The target is an OmpR/PhoB-type domain-containing protein from Bacteriovoracales.

Target sequence: MNMHAYDNDKATGEKQLSFRNLTLDPQNRFALVDDRKIELTKTEYKILYFLLSGGKRIYPREQLVEYIWGDVEVANKTVNTHLTHLRHKTKGVDFRIRINRNNQICLHDL

Starting binder, a 67-residue minibinder: QLTDQEEIVIYFFLFLVYIGSKKKGKKILEEAERLFKNGEYDEIQDLLDSQDDAFIREFLKFLEEFQ

Modelled complex:
Amino acid sequence: MNMHAYDNDKATGEKQLSFRNLTLDPQNRFALVDDRKIELTKTEYKILYFLLSGGKRIYPREQLVEYIWGDVEVANKTVNTHLTHLRHKTKGVDFRIRINRNNQICLHDL
Amino acid sequence: QLTDQEEIVIYFFLFLVYIGSKKKGKKILEEAERLFKNGEYDEIQDLLDSQDDAFIREFLKFLEEFQ
């Protein structure tokens, strides 16, 4: 599966995205890790979509927060809780989602 | 103000102390302390992420209780 768009997405503009062994399906808000289907919350889906669609490996925390919650201040615990849930659900991916010491969200190979 | 990384590391340590004298918790705490002394904070996140489903569920419940 590649990142090319499905023709069926009219109003959303969101498309199926793949990175390594993870595939993200916008129509039903789930992920596949290899063949294992994972149901995502709305926030978890948005996090993965942001990270996979952005074309970068490193993102400032503030950029993610603005994407998901808009221009509102969000506690560190809220971000950490959502990321920990997401990492837990997606066990088996062959990459890492980390927060570095500069408060950036990073995609690491391996 | 704490960064996101500092916060997750601090809460992980607090949780390890909270679960106390359980044999598994003591081993994890010793490894986390070793990594912390070496400044290997990314590896502490990996240590947390490597724990089993039950551990992660309890950790997240702990986070919610301490706001």

Every structure here is computed, and every statement about binding is a prediction resting on a score for a modelled interface; nothing has been measured.

The first variant changes glutamine 5 to aspartate, in the binder's first helix. It scores above the starting sequence and becomes the parent sequence. The starting design is not placed on the target with any confidence, so glutamine 5 has no reliable contacts to compare. Aspartate 5 does: it forms a salt bridge with the target's Arg87, packs against Arg98 and Ile99, and its side chain hydrogen-bonds to the backbone of Ile99. A likely reason for the gain is charge, since glutamine is polar but cannot pair ionically with an arginine.

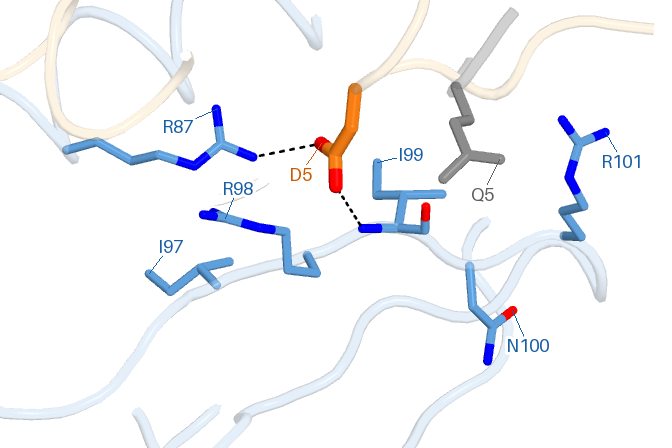
Glutamine 5 to aspartate, with the old side chain in gray, the new one in orange and target residues, including Arg87, Arg98 and Ile99, in blue. These views use one predicted model apiece and draw its polar contacts as dashes; the text follows the consensus of the predictions, so the two can differ.

The next variant replaces aspartate 5 with serine. It underperforms the parent sequence in silico, so aspartate stays. In the parent, Asp5 holds the salt bridge to the target's Arg87 and the contacts with Arg98 and Ile99. With serine, the model no longer settles on a trustworthy placement, and none of these contacts can be relied on. Serine can still hydrogen-bond, but it is smaller and uncharged, which probably leaves Arg87 without its partner.

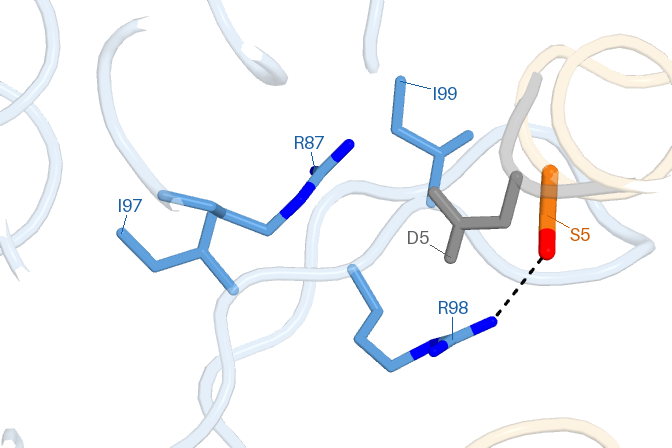
Aspartate 5 to serine, shown near the target's Arg87, Arg98 and Ile99.

Position 5 is tested again, this time with aspartate 5 to threonine. This replacement is also computed to be unfavorable, and the parent sequence is unchanged. Threonine adds a methyl group to what serine offers, yet the binder again lacks a dependable pose, and the contacts of Asp5 with Arg87, Arg98 and Ile99 are not recovered. The extra bulk does not make up for the missing negative charge, which is the simplest reading of both results.

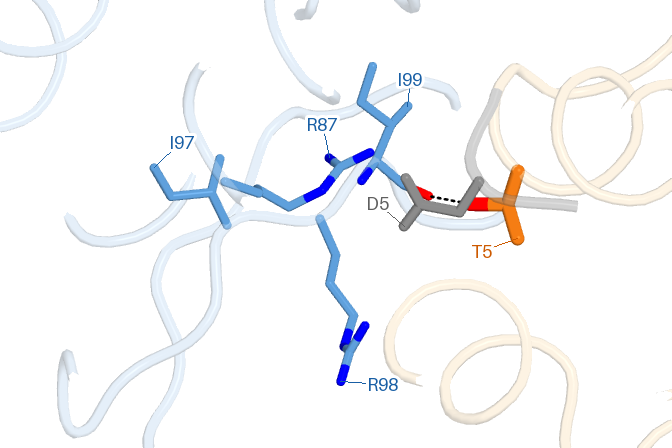
Aspartate 5 to threonine, shown near the target's Arg87, Arg98 and Ile99.

Threonine 3, in the loop before the first helix, is now replaced by serine. The variant is expected to enhance affinity and becomes the new parent sequence. Thr3 packs against the target's Asn100 and Arg101; Ser3 makes only light contact with those two, Asn76 and Ile99. The clearer changes are next door. Asp4 now packs on Asn76 and hydrogen-bonds through its backbone to Asn80, though it gives up its packing on Asn80, and Glu6 packs on Arg101. Perhaps the smaller side chain lets the start of the helix sit better against the target.

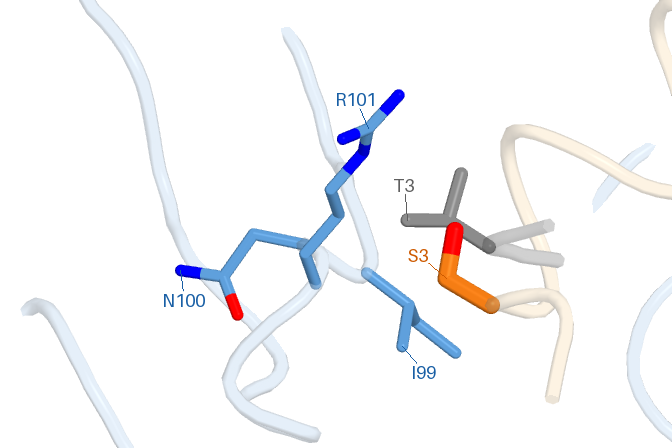
Threonine 3 to serine, shown near the target's Ile99, Asn100 and Arg101.

Two replacements in the fourth helix come together: aspartate 53 to glutamine and leucine 60 to methionine. The pair scores far below the parent sequence and is dropped. In the parent, Asp53 hydrogen-bonds to the target's His88, while Leu60 packs against Thr81, Thr84 and His85. The variant has no reliable placement, so neither set of contacts can be traced. Glutamine removes a negative charge and methionine keeps a hydrophobic side chain of different shape, but the test cannot say which change does the damage.

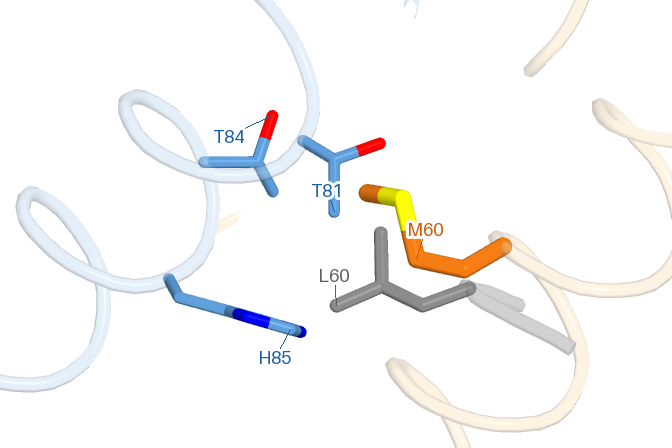
Leucine 60 to methionine, shown near the target's Thr81, Thr84 and His85.

Aspartate 49 to arginine, in the third helix, reverses a charge. The variant falls far short of the parent sequence in silico, and aspartate is kept. Asp49 packs on and forms a salt bridge with the target's Arg87, and its backbone hydrogen-bonds to His88. With arginine, the binder loses its confident pose. The probable cause is repulsion: a positive side chain now faces a positive Arg87.

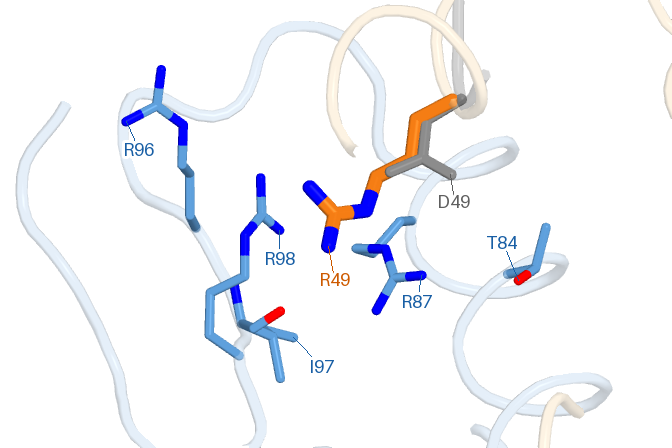
Aspartate 49 to arginine, laid onto the earlier design's pose near the target's Arg87, Arg96 and Arg98.

The next variant joins leucine 2 to lysine, in the opening loop, with glutamate 6 to valine, in the first helix. Affinity is expected to be greatly reduced, and neither replacement is carried forward. In the parent sequence, Leu2 offers a backbone hydrogen bond to the target's Asn76, and Glu6 packs on and pairs ionically with Arg101. The variant is not confidently placed. Both changes move the binder's charge in the positive direction, which plausibly suits an arginine-rich surface poorly, but their separate effects are unknown.

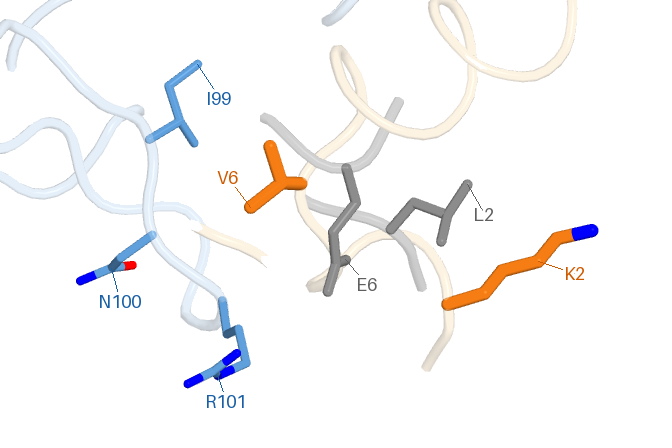
Leucine 2 to lysine and glutamate 6 to valine, shown near the target's Ile99, Asn100 and Arg101.

Aspartate 4 to glutamate, at the start of the first helix, keeps the charge and lengthens the side chain. It scores below the parent sequence, and aspartate remains. Both residues form a salt bridge with the target's Arg61 and pack on Arg61, Asn76 and Ile99; glutamate also reaches Val79. What disappears is the backbone hydrogen bond from position 4 to Asn80, along with packing between the binder's Ile56 and the target's Thr84. The longer side chain may keep its ionic partner at the cost of a slightly altered fit.

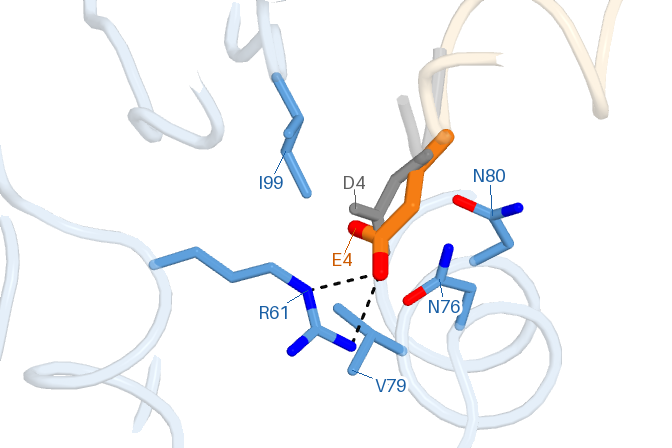
Aspartate 4 to glutamate, shown near the target's Arg61, Asn76, Asn80 and Ile99.

Leucine 2 is now replaced by serine, on its own. The variant is computed to be strongly unfavorable, and leucine stays. In the parent sequence, the recorded contact at this position is a backbone hydrogen bond to the target's Asn76, which serine could in principle also make. The variant nevertheless has no dependable pose. The contacts do not explain this; the loss of a large hydrophobic side chain may matter in some way they do not show.

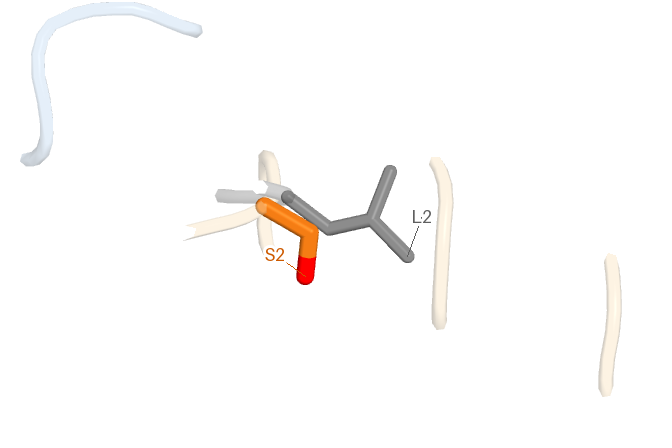
Leucine 2 to serine, with no target residue close enough to be drawn.

Positions 53 and 60 change together again, with aspartate 53 to glycine and leucine 60 to phenylalanine. The pair is expected to reduce affinity severely, so the parent sequence stands. Glycine has no side chain with which to replace Asp53's hydrogen bond to the target's His88. Phenylalanine is hydrophobic like leucine but larger and aromatic, and may not fit the same space beside Thr81, Thr84 and His85. The pose is lost, and the blame cannot be divided between the two.

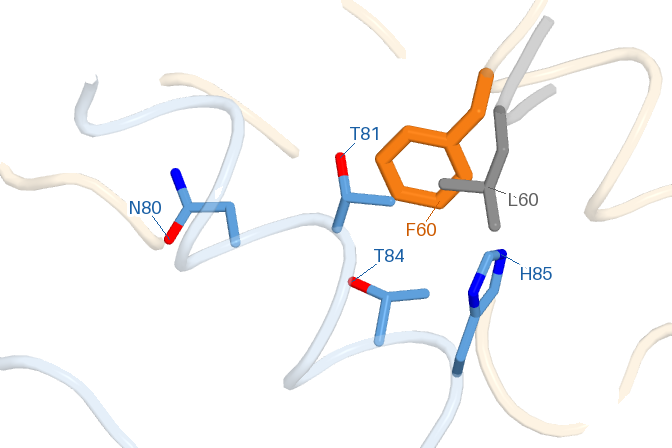
Leucine 60 to phenylalanine, shown near the target's Asn80, Thr81, Thr84 and His85.

Next, glutamine 45 to isoleucine, in the third helix, is paired with glutamate 58 to aspartate, in the fourth. This variant outperforms the parent sequence in silico, and both replacements are carried forward. Gln45 hydrogen-bonds to the target's Arg87 and packs on Arg98; Ile45 gives up the hydrogen bond but packs on both arginines. Position 58 has no lasting contact with the target before or after. Elsewhere, Asp5 gains a hydrogen bond between its backbone and that of Ile99. Isoleucine's hydrophobic surface may suit the carbon-rich stems of the arginines, though the pairing leaves its own contribution unproven.

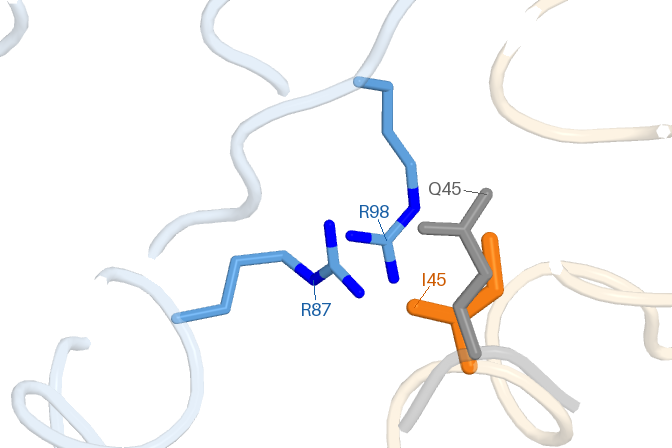
Glutamine 45 to isoleucine, shown near the target's Arg87 and Arg98.

Two acidic residues of the first helix change at once: aspartate 4 to glutamate and glutamate 6 to methionine. The variant ranks below the parent sequence and is set aside. Glu4 keeps the salt bridge to the target's Arg61 and the packing on Ile99, but the backbone hydrogen bond to Asn80 is gone. Met6 has no lasting contact, whereas Glu6 packs on and pairs with Arg101. The backbone pairing of Asp5 with Ile99 is lost too. Methionine cannot form a salt bridge, a plausible part of the cost, and the glutamate at position 4 already scored lower alone in an earlier parent.

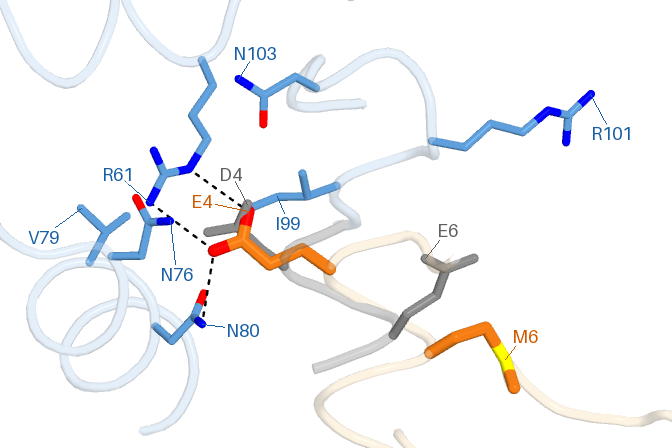
Aspartate 4 to glutamate and glutamate 6 to methionine, shown near the target's Arg61, Asn80, Ile99 and Arg101.

The following variant combines aspartate 5 to tyrosine with aspartate 46 to valine, in the third helix. It lands far below the parent sequence, and both aspartates are retained. Asp5 packs on the target's Arg98 and Ile99 and hydrogen-bonds to the backbone of Ile99 through both its side chain and its own backbone. Asp46 forms salt bridges with Arg96 and Arg98. The variant has no trustworthy pose. Two negative charges vanish from a region crowded with arginines, which probably hurts, although the individual shares cannot be assigned.

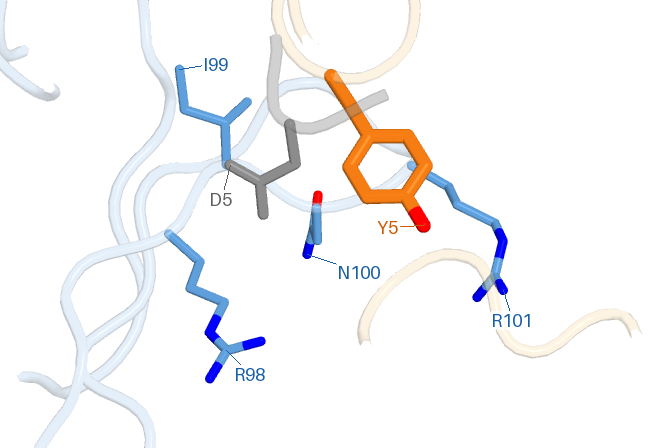
Aspartate 5 to tyrosine, shown near the target's Arg98, Ile99, Asn100 and Arg101.

Aspartate 42 to glutamine, in the third helix, is tested with leucine 60 to asparagine, in the fourth. The combination is predicted to weaken binding greatly and is rejected. Asp42 forms salt bridges with the target's Arg96 and Arg98; Gln42 retains hydrogen bonding to Arg98, but no ionic contact. Asn60 still packs on Thr81, Thr84 and His85 and even adds hydrogen bonds to His85 and the backbone of Thr81. Asp4 loses its backbone hydrogen bond to Asn80. More hydrogen bonds at position 60 therefore do not rescue the variant, perhaps because charge at 42 and hydrophobic surface at 60 are both given up.

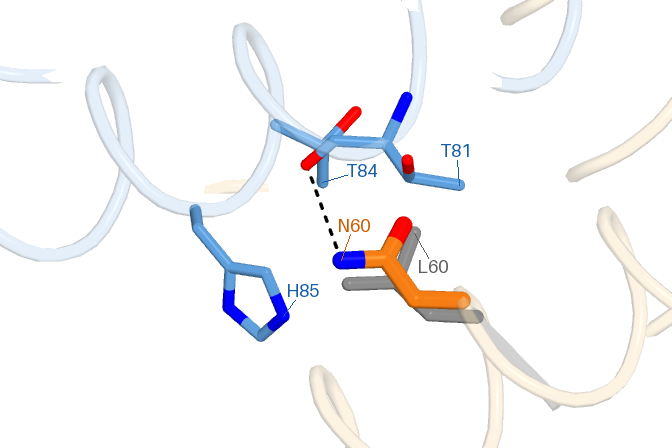
Leucine 60 to asparagine, shown near the target's Thr81, Thr84 and His85.

Isoleucine 19 to lysine, in the first helix, comes with glutamate 40 to glutamine, in a loop. The variant is computed to be favorable and becomes the parent sequence. Neither position has a lasting contact with the target, before or after, so the contacts do not account for the gain. Nor can it be credited to one replacement over the other.

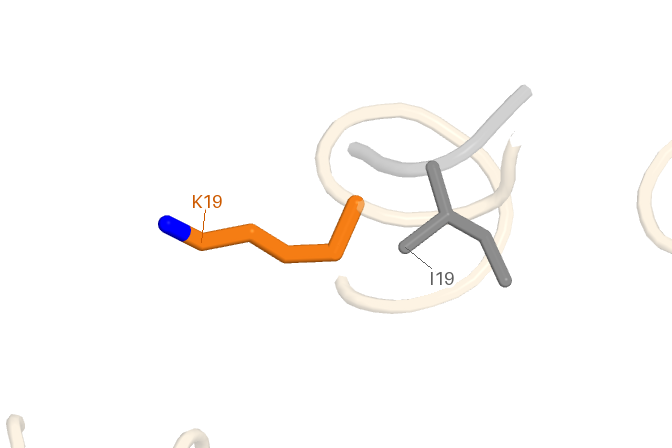
Isoleucine 19 to lysine, with no target residue close enough to be drawn.

Glutamate 64 to lysine reverses a charge in the fourth helix. Its score drops far below that of the parent sequence, so glutamate is kept. Both side chains only graze the target's Thr81. Elsewhere, the binder's Phe66 gains packing on Lys77, while Ile45 loses its packing on Arg87. These shifts are too small to explain so large a drop; a positive charge brought near a largely basic surface is a possible cause.

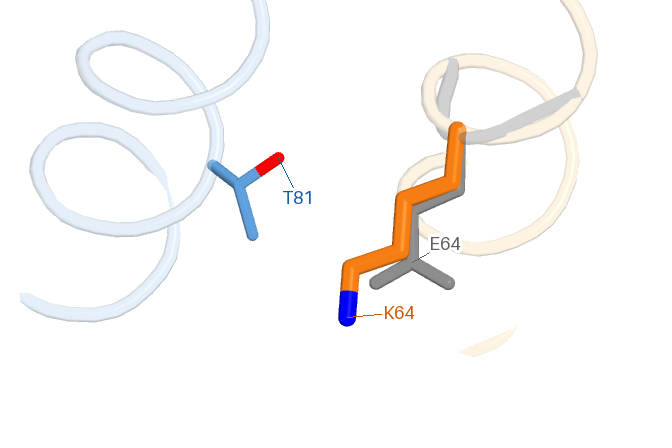
Glutamate 64 to lysine, shown near the target's Thr81.

Serine 3 to alanine and aspartate 42 to glutamate are made together. The variant underperforms the parent sequence by a wide margin, and both original residues stay. Ala3 packs on the target's Arg101 just as Ser3 does. Glu42 keeps the salt bridge with Arg98 and the backbone hydrogen bond to it, but loses the one with Arg96, which it merely packs against. Asp4 also loses its packing on Arg61 and its backbone hydrogen bond to Asn80, and Glu7 its hydrogen bond to Asn80. Glutamate's extra length may disturb the pairing at 42, but the alanine cannot be cleared of blame.

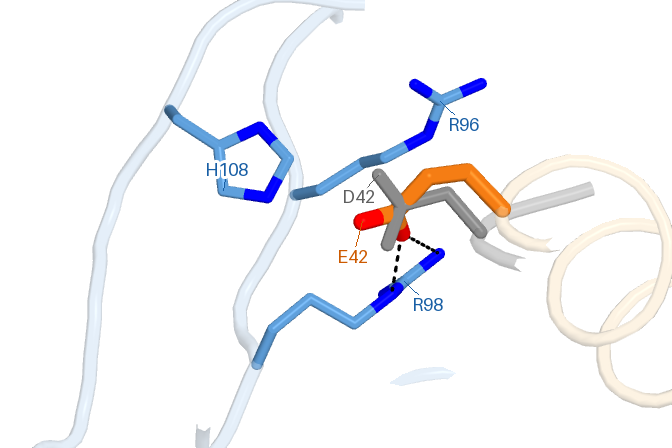
Aspartate 42 to glutamate, shown near the target's Arg96, Arg98 and His108.

Aspartate 49 to glutamate preserves the charge that the earlier arginine reversed. Even so, it is expected to reduce affinity strongly, and the parent sequence keeps its aspartate. Glu49 retains everything recorded for Asp49: packing and a salt bridge with the target's Arg87, and the backbone hydrogen bond to His88. The losses lie in the first helix, where Asp4 and Glu7 give up hydrogen bonds to Asn80 and Asp5 its backbone pairing with Ile99, while Asp4 gains packing on Asn80. The added length may shift the binder slightly, enough to loosen those distant contacts.

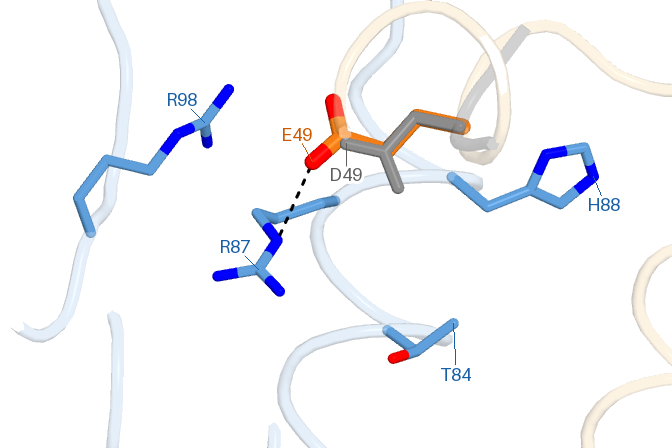
Aspartate 49 to glutamate, shown near the target's Arg87, His88 and Arg98.

The best design overall is the parent sequence that stands after this last comparison. It carries aspartate 5, serine 3, isoleucine 45, aspartate 58, lysine 19 and glutamine 40, and it scores far above the starting design, with a confidently modelled interface.

Final binder sequence: QLSDDEEIVIYFFLFLVYKGSKKKGKKILEEAERLFKNGQYDEIIDLLDSQDDAFIRDFLKFLEEFQ

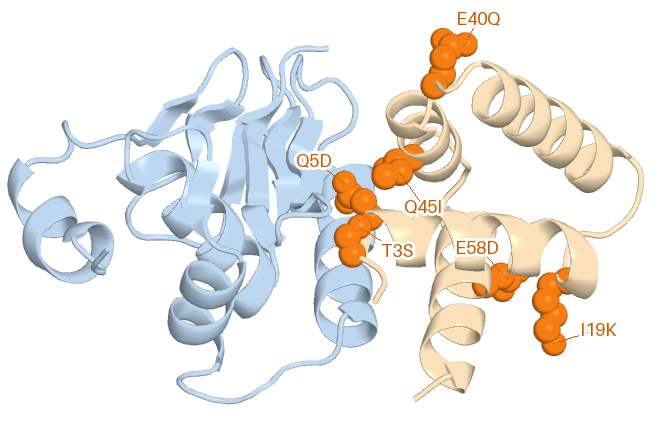
The whole final complex, with the target in pale blue, the binder in pale orange and the side chains that differ from the starting design as orange spheres.

What this target wants, as far as the predictions show, is a binder whose acidic side chains meet its arginines. In the first helix, Asp4 pairs with the target's Arg61 and Glu6 with Arg101, while Asp5 lies against Arg98 and Ile99. In the third, Asp42 and Asp46 pair with Arg96 and Arg98, Glu43 with Arg96, and Asp49 with Arg87. The predictions favor aspartate at position 5 over glutamine, serine and threonine; tyrosine also fails there, though alongside another change. At position 49, both reversing the charge and lengthening the side chain are costly. Glutamate is also worse than aspartate at position 4, and at 42 it fails in a paired test. The right charge is therefore not enough: length matters too.

Hydrophobic side chains have a smaller, more local role. Leucine is favored at position 60, beside Thr81, Thr84 and His85, over methionine, phenylalanine and asparagine, but each was tested with a second replacement, so this remains tentative. Isoleucine at 45 suits the space between Arg87 and Arg98, with the same reservation. Leucine at position 2 is worth keeping, since serine alone is strongly unfavorable there, and small serine is preferred to threonine at position 3.

The predictions advise against adding positive charge where the binder faces this basic surface, as the replacements at 49 and 64 suggest, and against trading the acidic residues for neutral ones. Lysine at 19, away from the interface, shows that this caution need not extend to the whole binder. They also warn against judging a replacement by its own contacts alone: glutamate 49 keeps all of its contacts and still scores far lower.